Researcher: The target is a DUF3240 domain-containing protein from Sphingomonadales: MNRVVLRLSCAAGDADTIAEVLRDHLRAPVHLRREEVLGRDFDDAATGERVAGSLARAAIEVELADGQVASAVEAARTARRRLPFRWRTTAVLDGGRVE

The starting design is a 73-residue minibinder: SAEAEYRALISRLERGDEPLSDAEKAELARLMRALFGREDADFILRALRRRLEREGKADQVAAVDVILRYVNQ

Co-folded model of the target and the binder:
């Protein structure tokens, strides 16, 4: 009943793995885009990222039921290879697909 | 708490340095069903299994398969 968008910010190298896991389980479109991130988590940075002053990350978004959030995050955690990721949810007030 | 117990067992399984006993595998399955439900527990375990397989950790993959059986019985 309650729908949310899960937005997950992960290392670029983990993006395909996490997106595939979420797409397979949720059977929903997963949106993936690349981001440069300034600020937090710089301790995770590769050498080139430290020189550039920005972190190469990916944003992954998927709409899901609120009750599935814990499982989706845990599946992403168990599937990721290397680095921590950040996540949050936002409420979906209304939505649809126009045919 | 159930969440703390889950974190301890799943972490040991992921590290692989101290194998879970059969009783601990059954307990992990019970905890995952309680926390996530059967279908989501299955999903989480299969995601973990894929990673462990890719890393060549055959003993840990076998342990996941035992836990999957407990989750799904």
């Amino acid at each position: 009943m309650n729908r949310v968008v899960l937005r997950l910010s992960c290392a670029a190298g983990d993006a395909d793995t996490i997106a595939e896991v979420l797409r397979d389980h949720l059977r929903a479109p997963v949106h993936l885009r690349r981001e440069e991130v300034l600020g937090r988590d710089f301790d995770d940075a590769a050498t080139g990222e430290r020189v550039a002053g920005s972190l190469a990350r990916a944003a992954i978004e998927v709409e899901l039921a609120d009750g599935q959030v814990a499982s989706a995050v845990e599946a992403a955690r168990t599937a990721r290879r290397r680095l921590p990721f950040r996540w949050r949810t936002t409420a979906v007030l209304d939505g649809g697909r126009v045919e | 708490s159930a969440e703390a117990e889950y974190r301890a067992l799943i972490s040991r399984l992921e590290r692989g340095d101290e194998p879970l006993s059969d009783a601990e595998k059954a307990e992990l399955a019970r905890l995952m069903r309680a926390l996530f439900g059967r279908e989501d527990a299955d999903f989480i375990l299969r995601a973990l299994r894929r990673r462990l397989e890719r890393e060549g950790k055959a003993d840990q993959v076998a342990a996941v398969d035992v836990i999957l059986r407990y989750v799904n019985q």

Where do they meet?

Modeller: The site is mostly helical, with target Val21, Asp24 and His25 in one segment and Ala70, Ser71, Glu74, Ala75, Arg77, Thr78 and Ala79 in another, followed by Arg80 in a loop. The binder faces it with helices 1, 2 and 3. The structures are predictions, and every shift in binding is computed from them rather than measured.

Researcher: What does Phe43His do in the binder's helix 3?

Modeller: Phe43 rests against target Val21, His25 and Ala75. Computed binding stays about level, so the starting design remains the parent, the best design so far and the basis for the next mutant. Histidine keeps only the His25 contact. A smaller, more polar ring appears to be tolerated here.

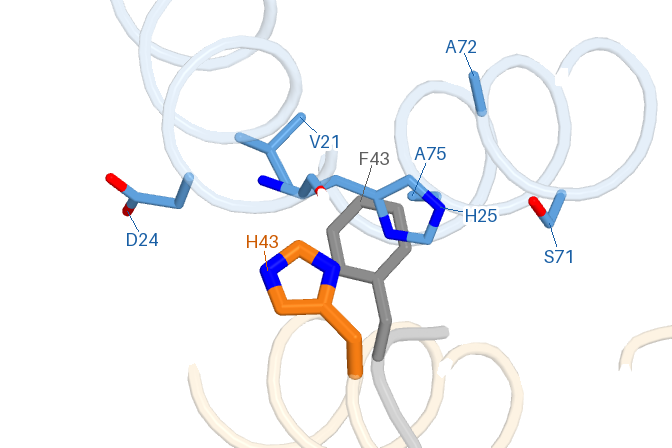
Phe43His, with the old side chain in gray, the new one in orange, and target Val21, Asp24, His25, Ser71, Ala72 and Ala75 in blue. The close-ups each come from a single predicted structure, whose polar contacts are dashed; a bond that most other predictions lack is treated as absent in the text.

Researcher: And Ile10Lys/Asp40Ser/Phe43His together?

Modeller: Ile10, in helix 1, only grazes target Arg77. Asp40, in helix 3, hydrogen-bonds to target His25 and Ser71, and Phe43 sits as before. This mutant is predicted to strengthen binding and becomes the parent.

Lys10 forms a salt bridge with target Glu74 and a hydrogen bond to Thr78. Ser40 makes little contact, while His43 lies against target Asp24 and His25 and hydrogen-bonds to the latter's side chain and backbone. The new polar pairings may explain the gain, but this mutant alone cannot divide the credit.

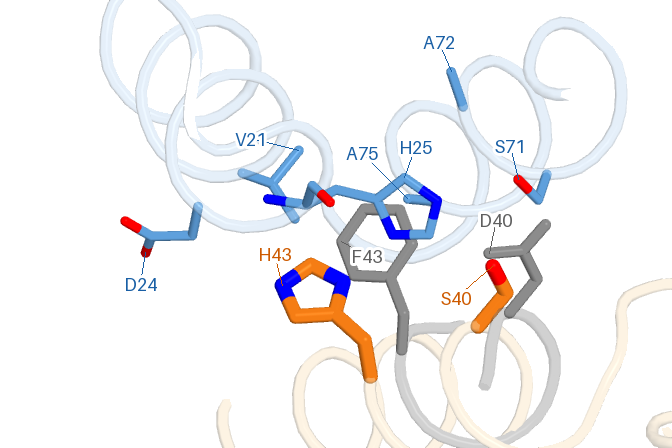
Phe43His and Asp40Ser, with target Val21, Asp24, His25, Ser71 and Ala75.

Researcher: How about Arg51Tyr?

Modeller: Arg51, in helix 3, donates a hydrogen bond to the backbone of target Thr78. The change is expected to hurt. Tyrosine loses that bond and merely brushes target Arg81, probably because its rigid ring cannot place a donor where the flexible arginine does.

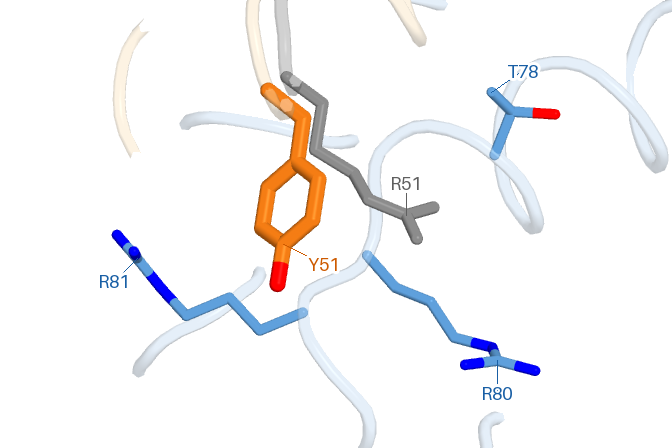
Arg51Tyr, with target Thr78, Arg80 and Arg81.

Researcher: What happens with Arg7Tyr/Lys10Ile/His43Phe?

Modeller: Arg7, in helix 1, forms a salt bridge with target Glu74 and lies along Arg77. Lys10 engages target Glu74 and Thr78, and His43 hydrogen-bonds to target His25. Computed binding goes down sharply.

Tyr7 and Ile10 hardly reach the target. Phe43 contacts target Val21, Asp24, His25 and Ala75, but without the hydrogen bonds. Stripping Glu74 of its positive partners is a plausible cause, though the changes are not separated here.

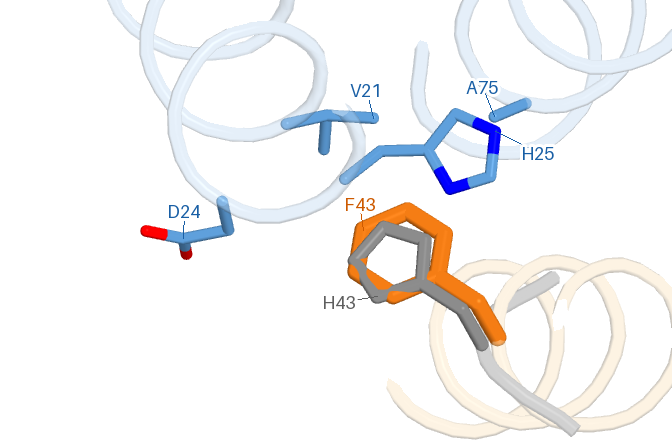
His43Phe, with target Val21, Asp24, His25 and Ala75.

Researcher: And Ala23Gly?

Modeller: Ala23 is in helix 2 and has no lasting contact with the target. The score is essentially unchanged, and the parent stays. Glycine makes no contact either, and although it tends to loosen helices, any such cost seems small here.

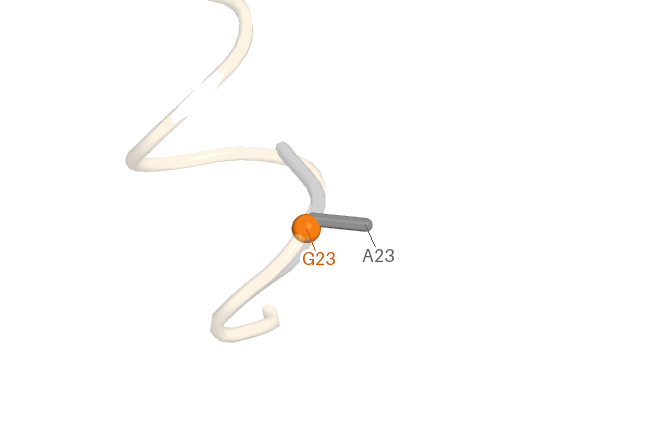
Ala23Gly, with no target residue near enough to draw.

Researcher: What about Tyr6Ile?

Modeller: Tyr6, in helix 1, leans on target Glu74 and hydrogen-bonds to it. The change is predicted to weaken binding greatly. The mutant cannot be placed reliably on the target, so its contacts are unknown. Isoleucine's side chain has no donor to offer a carboxylate, which may be the problem.

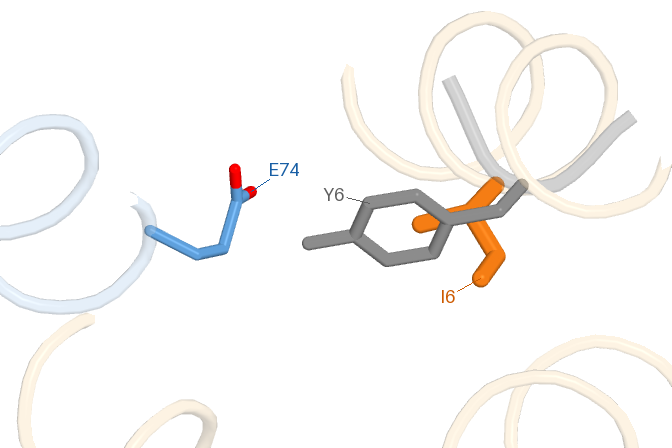
Tyr6Ile laid onto the parent's pose, with target Glu74.

Researcher: How does Tyr6Gly/Glu14Arg/Leu48Ile fare?

Modeller: Tyr6 has that bond to target Glu74. Glu14, in helix 1, pairs with target Arg77 in the starting design but has no steady partner in this parent. Leu48, in helix 3, sits against target Thr78. The mutant is far inferior by the score, and no dependable arrangement of the complex emerges. Losing the tyrosine could be enough, but an arginine near target Arg77 or a different branching at binder position 48 might contribute.

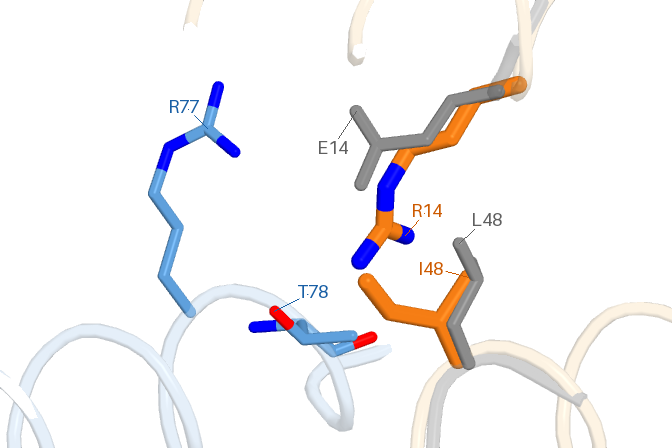
Glu14Arg and Leu48Ile laid onto the parent's pose, with target Arg77 and Thr78.

Researcher: What does Lys10Ile do by itself?

Modeller: Lys10 has the salt bridge to target Glu74 and the hydrogen bond to Thr78. Computed binding goes down. Isoleucine makes neither and only skims target Arg77. Elsewhere, binder Arg7 slips off target Arg77, binder Ile44 leaves target Thr78, and binder Arg51 comes near the similarly charged target Arg80. This reversal isolates the lysine's contribution, which likely comes from an amine that can serve both a carboxylate and a hydroxyl.

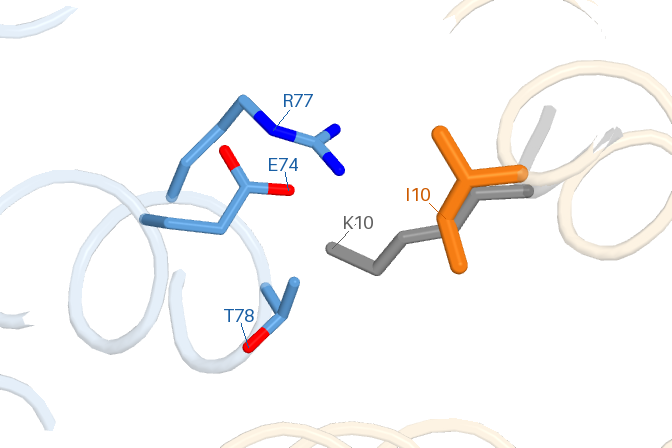
Lys10Ile, with target Glu74, Arg77 and Thr78.

Researcher: And Phe36Gln, in helix 2?

Modeller: Phe36 lies across target Ser71 and Glu74. The change is expected to hurt badly, and it leaves the binder's placement uncertain. A flexible, polar glutamine probably cannot replace the broad, flat surface that the ring lays against the target helix.

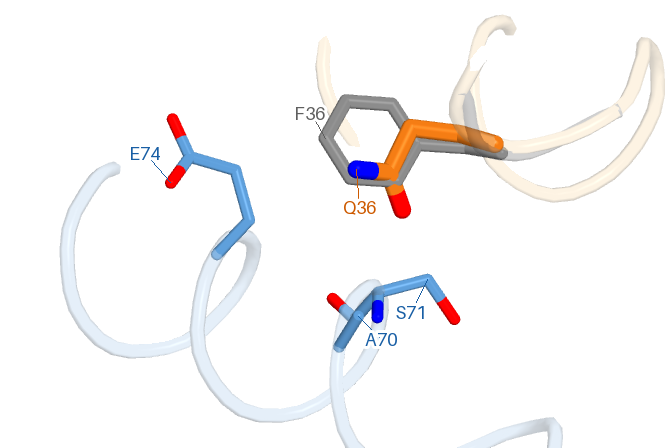
Phe36Gln laid onto the parent's pose, with target Ala70, Ser71 and Glu74.

Researcher: What comes of His43Asn?

Modeller: His43 touches target Asp24 and His25 and hydrogen-bonds to His25. This mutant is inferior by the score. Asparagine still meets His25 but loses the hydrogen bonds and the Asp24 contact. Since phenylalanine and histidine perform alike in the starting design, the bulk of a ring may matter more than polarity alone.

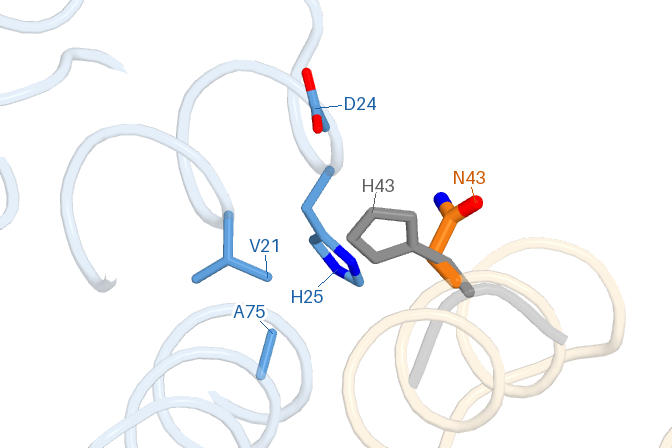
His43Asn, with target Val21, Asp24, His25 and Ala75.

Researcher: How about Phe36Val?

Modeller: This replaces the same ring over target Ser71 and Glu74. Computed binding goes down steeply, with no trustworthy structure from which to read contacts. Valine is hydrophobic but short. Taken with the glutamine result, that suggests the position needs size or aromatic shape, and that being nonpolar is not enough.

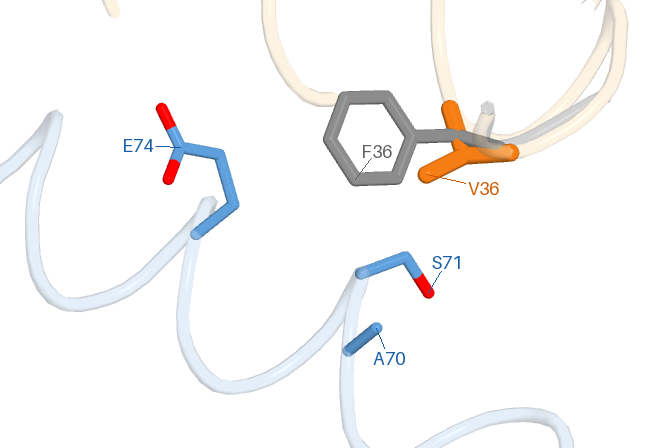
Phe36Val laid onto the parent's pose, with target Ala70, Ser71 and Glu74.

Researcher: And Leu48Asn?

Modeller: Leu48 presses against target Thr78. The change is predicted to weaken binding severely. Asparagine still touches Thr78, while binder Arg51 gains a hydrogen bond to the backbone of target Arg80 and binder Arg7 stops resting on target Arg77. Those contacts don't explain so large a loss. Perhaps partly burying an amide is costly, or asparagine supports helix 3 less well than leucine.

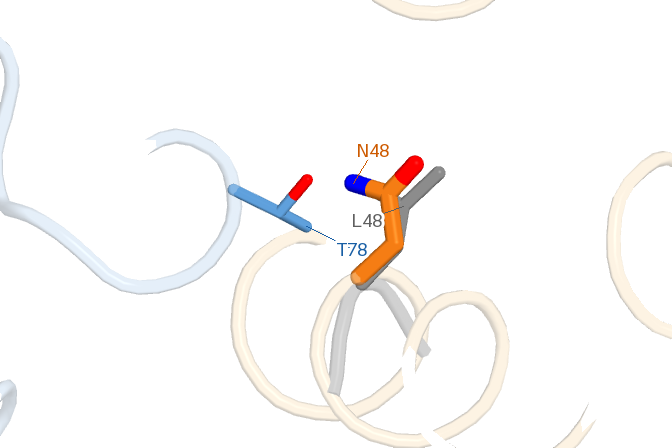
Leu48Asn, with target Thr78.

Researcher: What does Gln73Ala do?

Modeller: Gln73 ends the binder chain in a loop, with no regular target partner. Predicted binding hardly moves, so the parent keeps glutamine. Alanine finds no partner either, as might be expected for a position outside the interface.

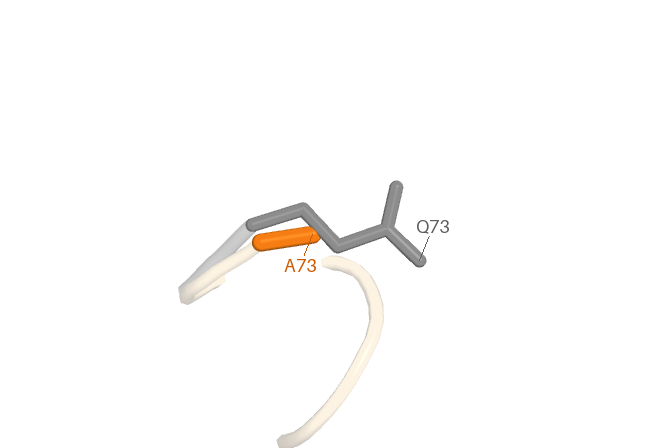
Gln73Ala, with no target residue near enough to draw.

Researcher: What about Tyr6Lys?

Modeller: Tyr6 offers its ring and hydrogen bond to target Glu74. The mutant is about equal by the score and is not carried forward. Lys6 forms a salt bridge with Glu74, but binder Arg7 loses its own, and binder Glu3 now sits near that same negative charge. These shifts may cancel. Set beside the isoleucine result, this suggests that position 6 needs a polar partner for Glu74 more than it needs a ring.

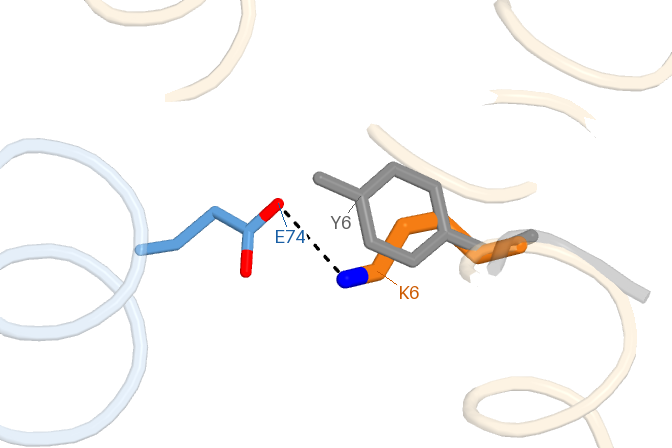
Tyr6Lys, with target Glu74.

Researcher: And Ala2Ile?

Modeller: Ala2, at the start of helix 1, makes no persistent contact with the target. The change is expected to help, and this mutant becomes the parent. Isoleucine has no steady target contact either, so the interface offers no explanation for the gain.

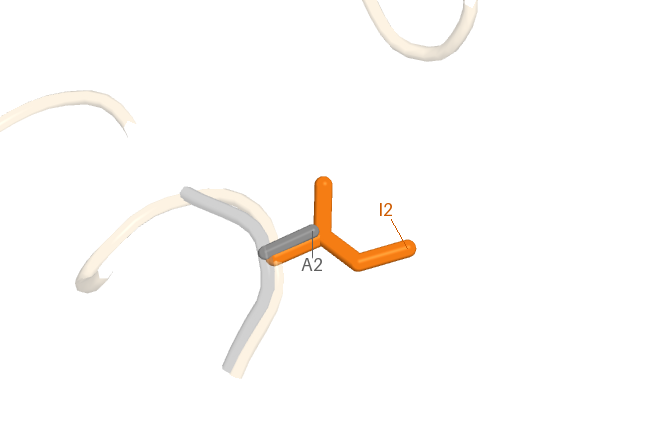
Ala2Ile, with no target residue near enough to draw.

Researcher: How does Arg54Leu fare?

Modeller: Arg54, in helix 3, only just reaches target Ala79. Computed binding goes down a long way, and the mutant has no reliable position on the target. So faint a contact does not account for that. The arginine may matter through longer-range electrostatics or the binder's own structure, but both are conjecture.

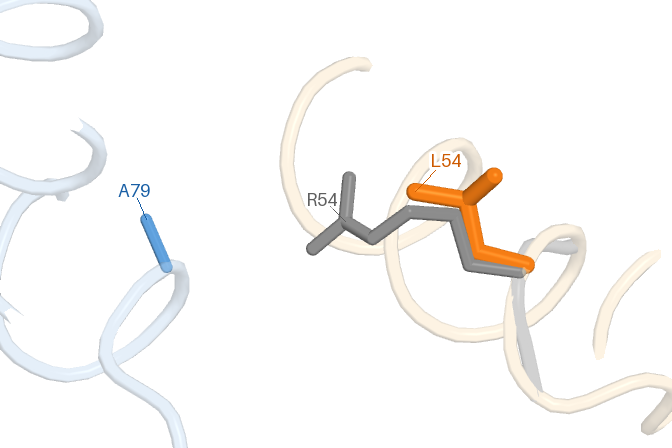
Arg54Leu laid onto the parent's pose, with target Ala79.

Researcher: What happens with Ala47Val?

Modeller: Ala47, also in helix 3, makes glancing contact with target Val21 and Thr78. The mutant is superior by the score and becomes the parent. Valine settles against target Val21, Thr78 and Ala79. Its extra methyl groups probably fill a largely nonpolar space that alanine leaves open.

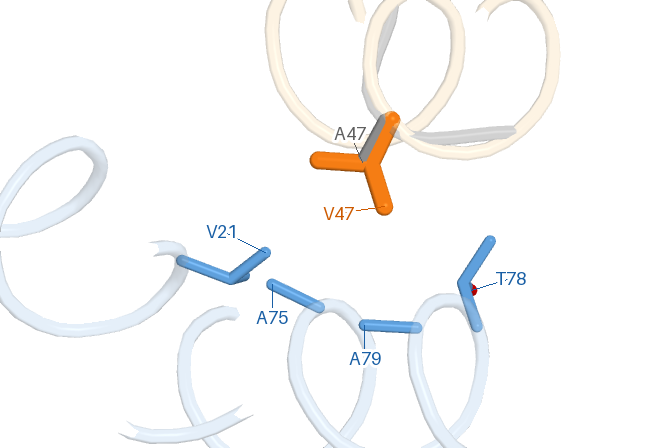
Ala47Val, with target Val21, Ala75, Thr78 and Ala79.

Researcher: Which design is best overall?

Modeller: The one carrying Ala2Ile/Ile10Lys/Asp40Ser/Phe43His/Ala47Val. It is far superior to the start by the score, and its interface is predicted with confidence. Its sequence is: SIEAEYRALKSRLERGDEPLSDAEKAELARLMRALFGRESADHILRVLRRRLEREGKADQVAAVDVILRYVNQ

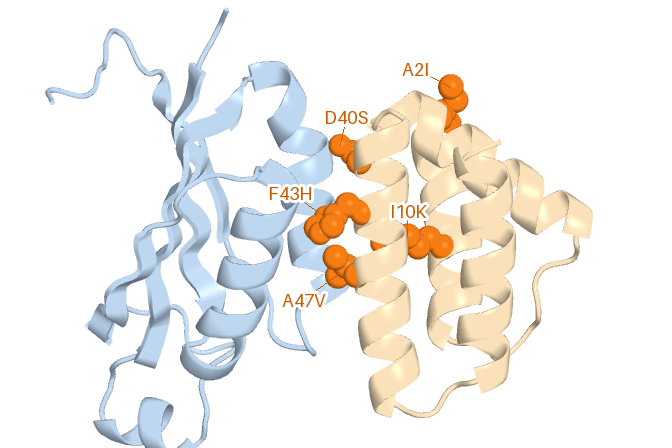
The whole final complex, with the target in pale blue, the binder in pale orange and the side chains that differ from the start as orange spheres.

Researcher: So what does this target want from a binder?

Modeller: The predictions favor surrounding target Glu74 with donors and positive charge from helix 1: tyrosine or lysine at position 6, Arg7, and Lys10, which also reaches target Thr78. From helix 2, they favor the large ring of Phe36 over target Ala70, Ser71 and Glu74.

Along helix 3, they favor a ring at position 43 beside target His25, then a nonpolar face of Ile44, Val47 and Leu48 around target Thr78, with Arg51 bonding to that threonine's backbone. Binder Ser40 hydrogen-bonds to target Ser71 in the final design, but its individual worth is untested, as is that of binder Arg7 and Ile44.

They disfavor isoleucine at positions 6 and 10, glutamine or valine at 36, asparagine at 43 or 48, and tyrosine at 51. They also favor keeping binder Ile2 and Arg54, so a position with little or no target contact should not be assumed free to change.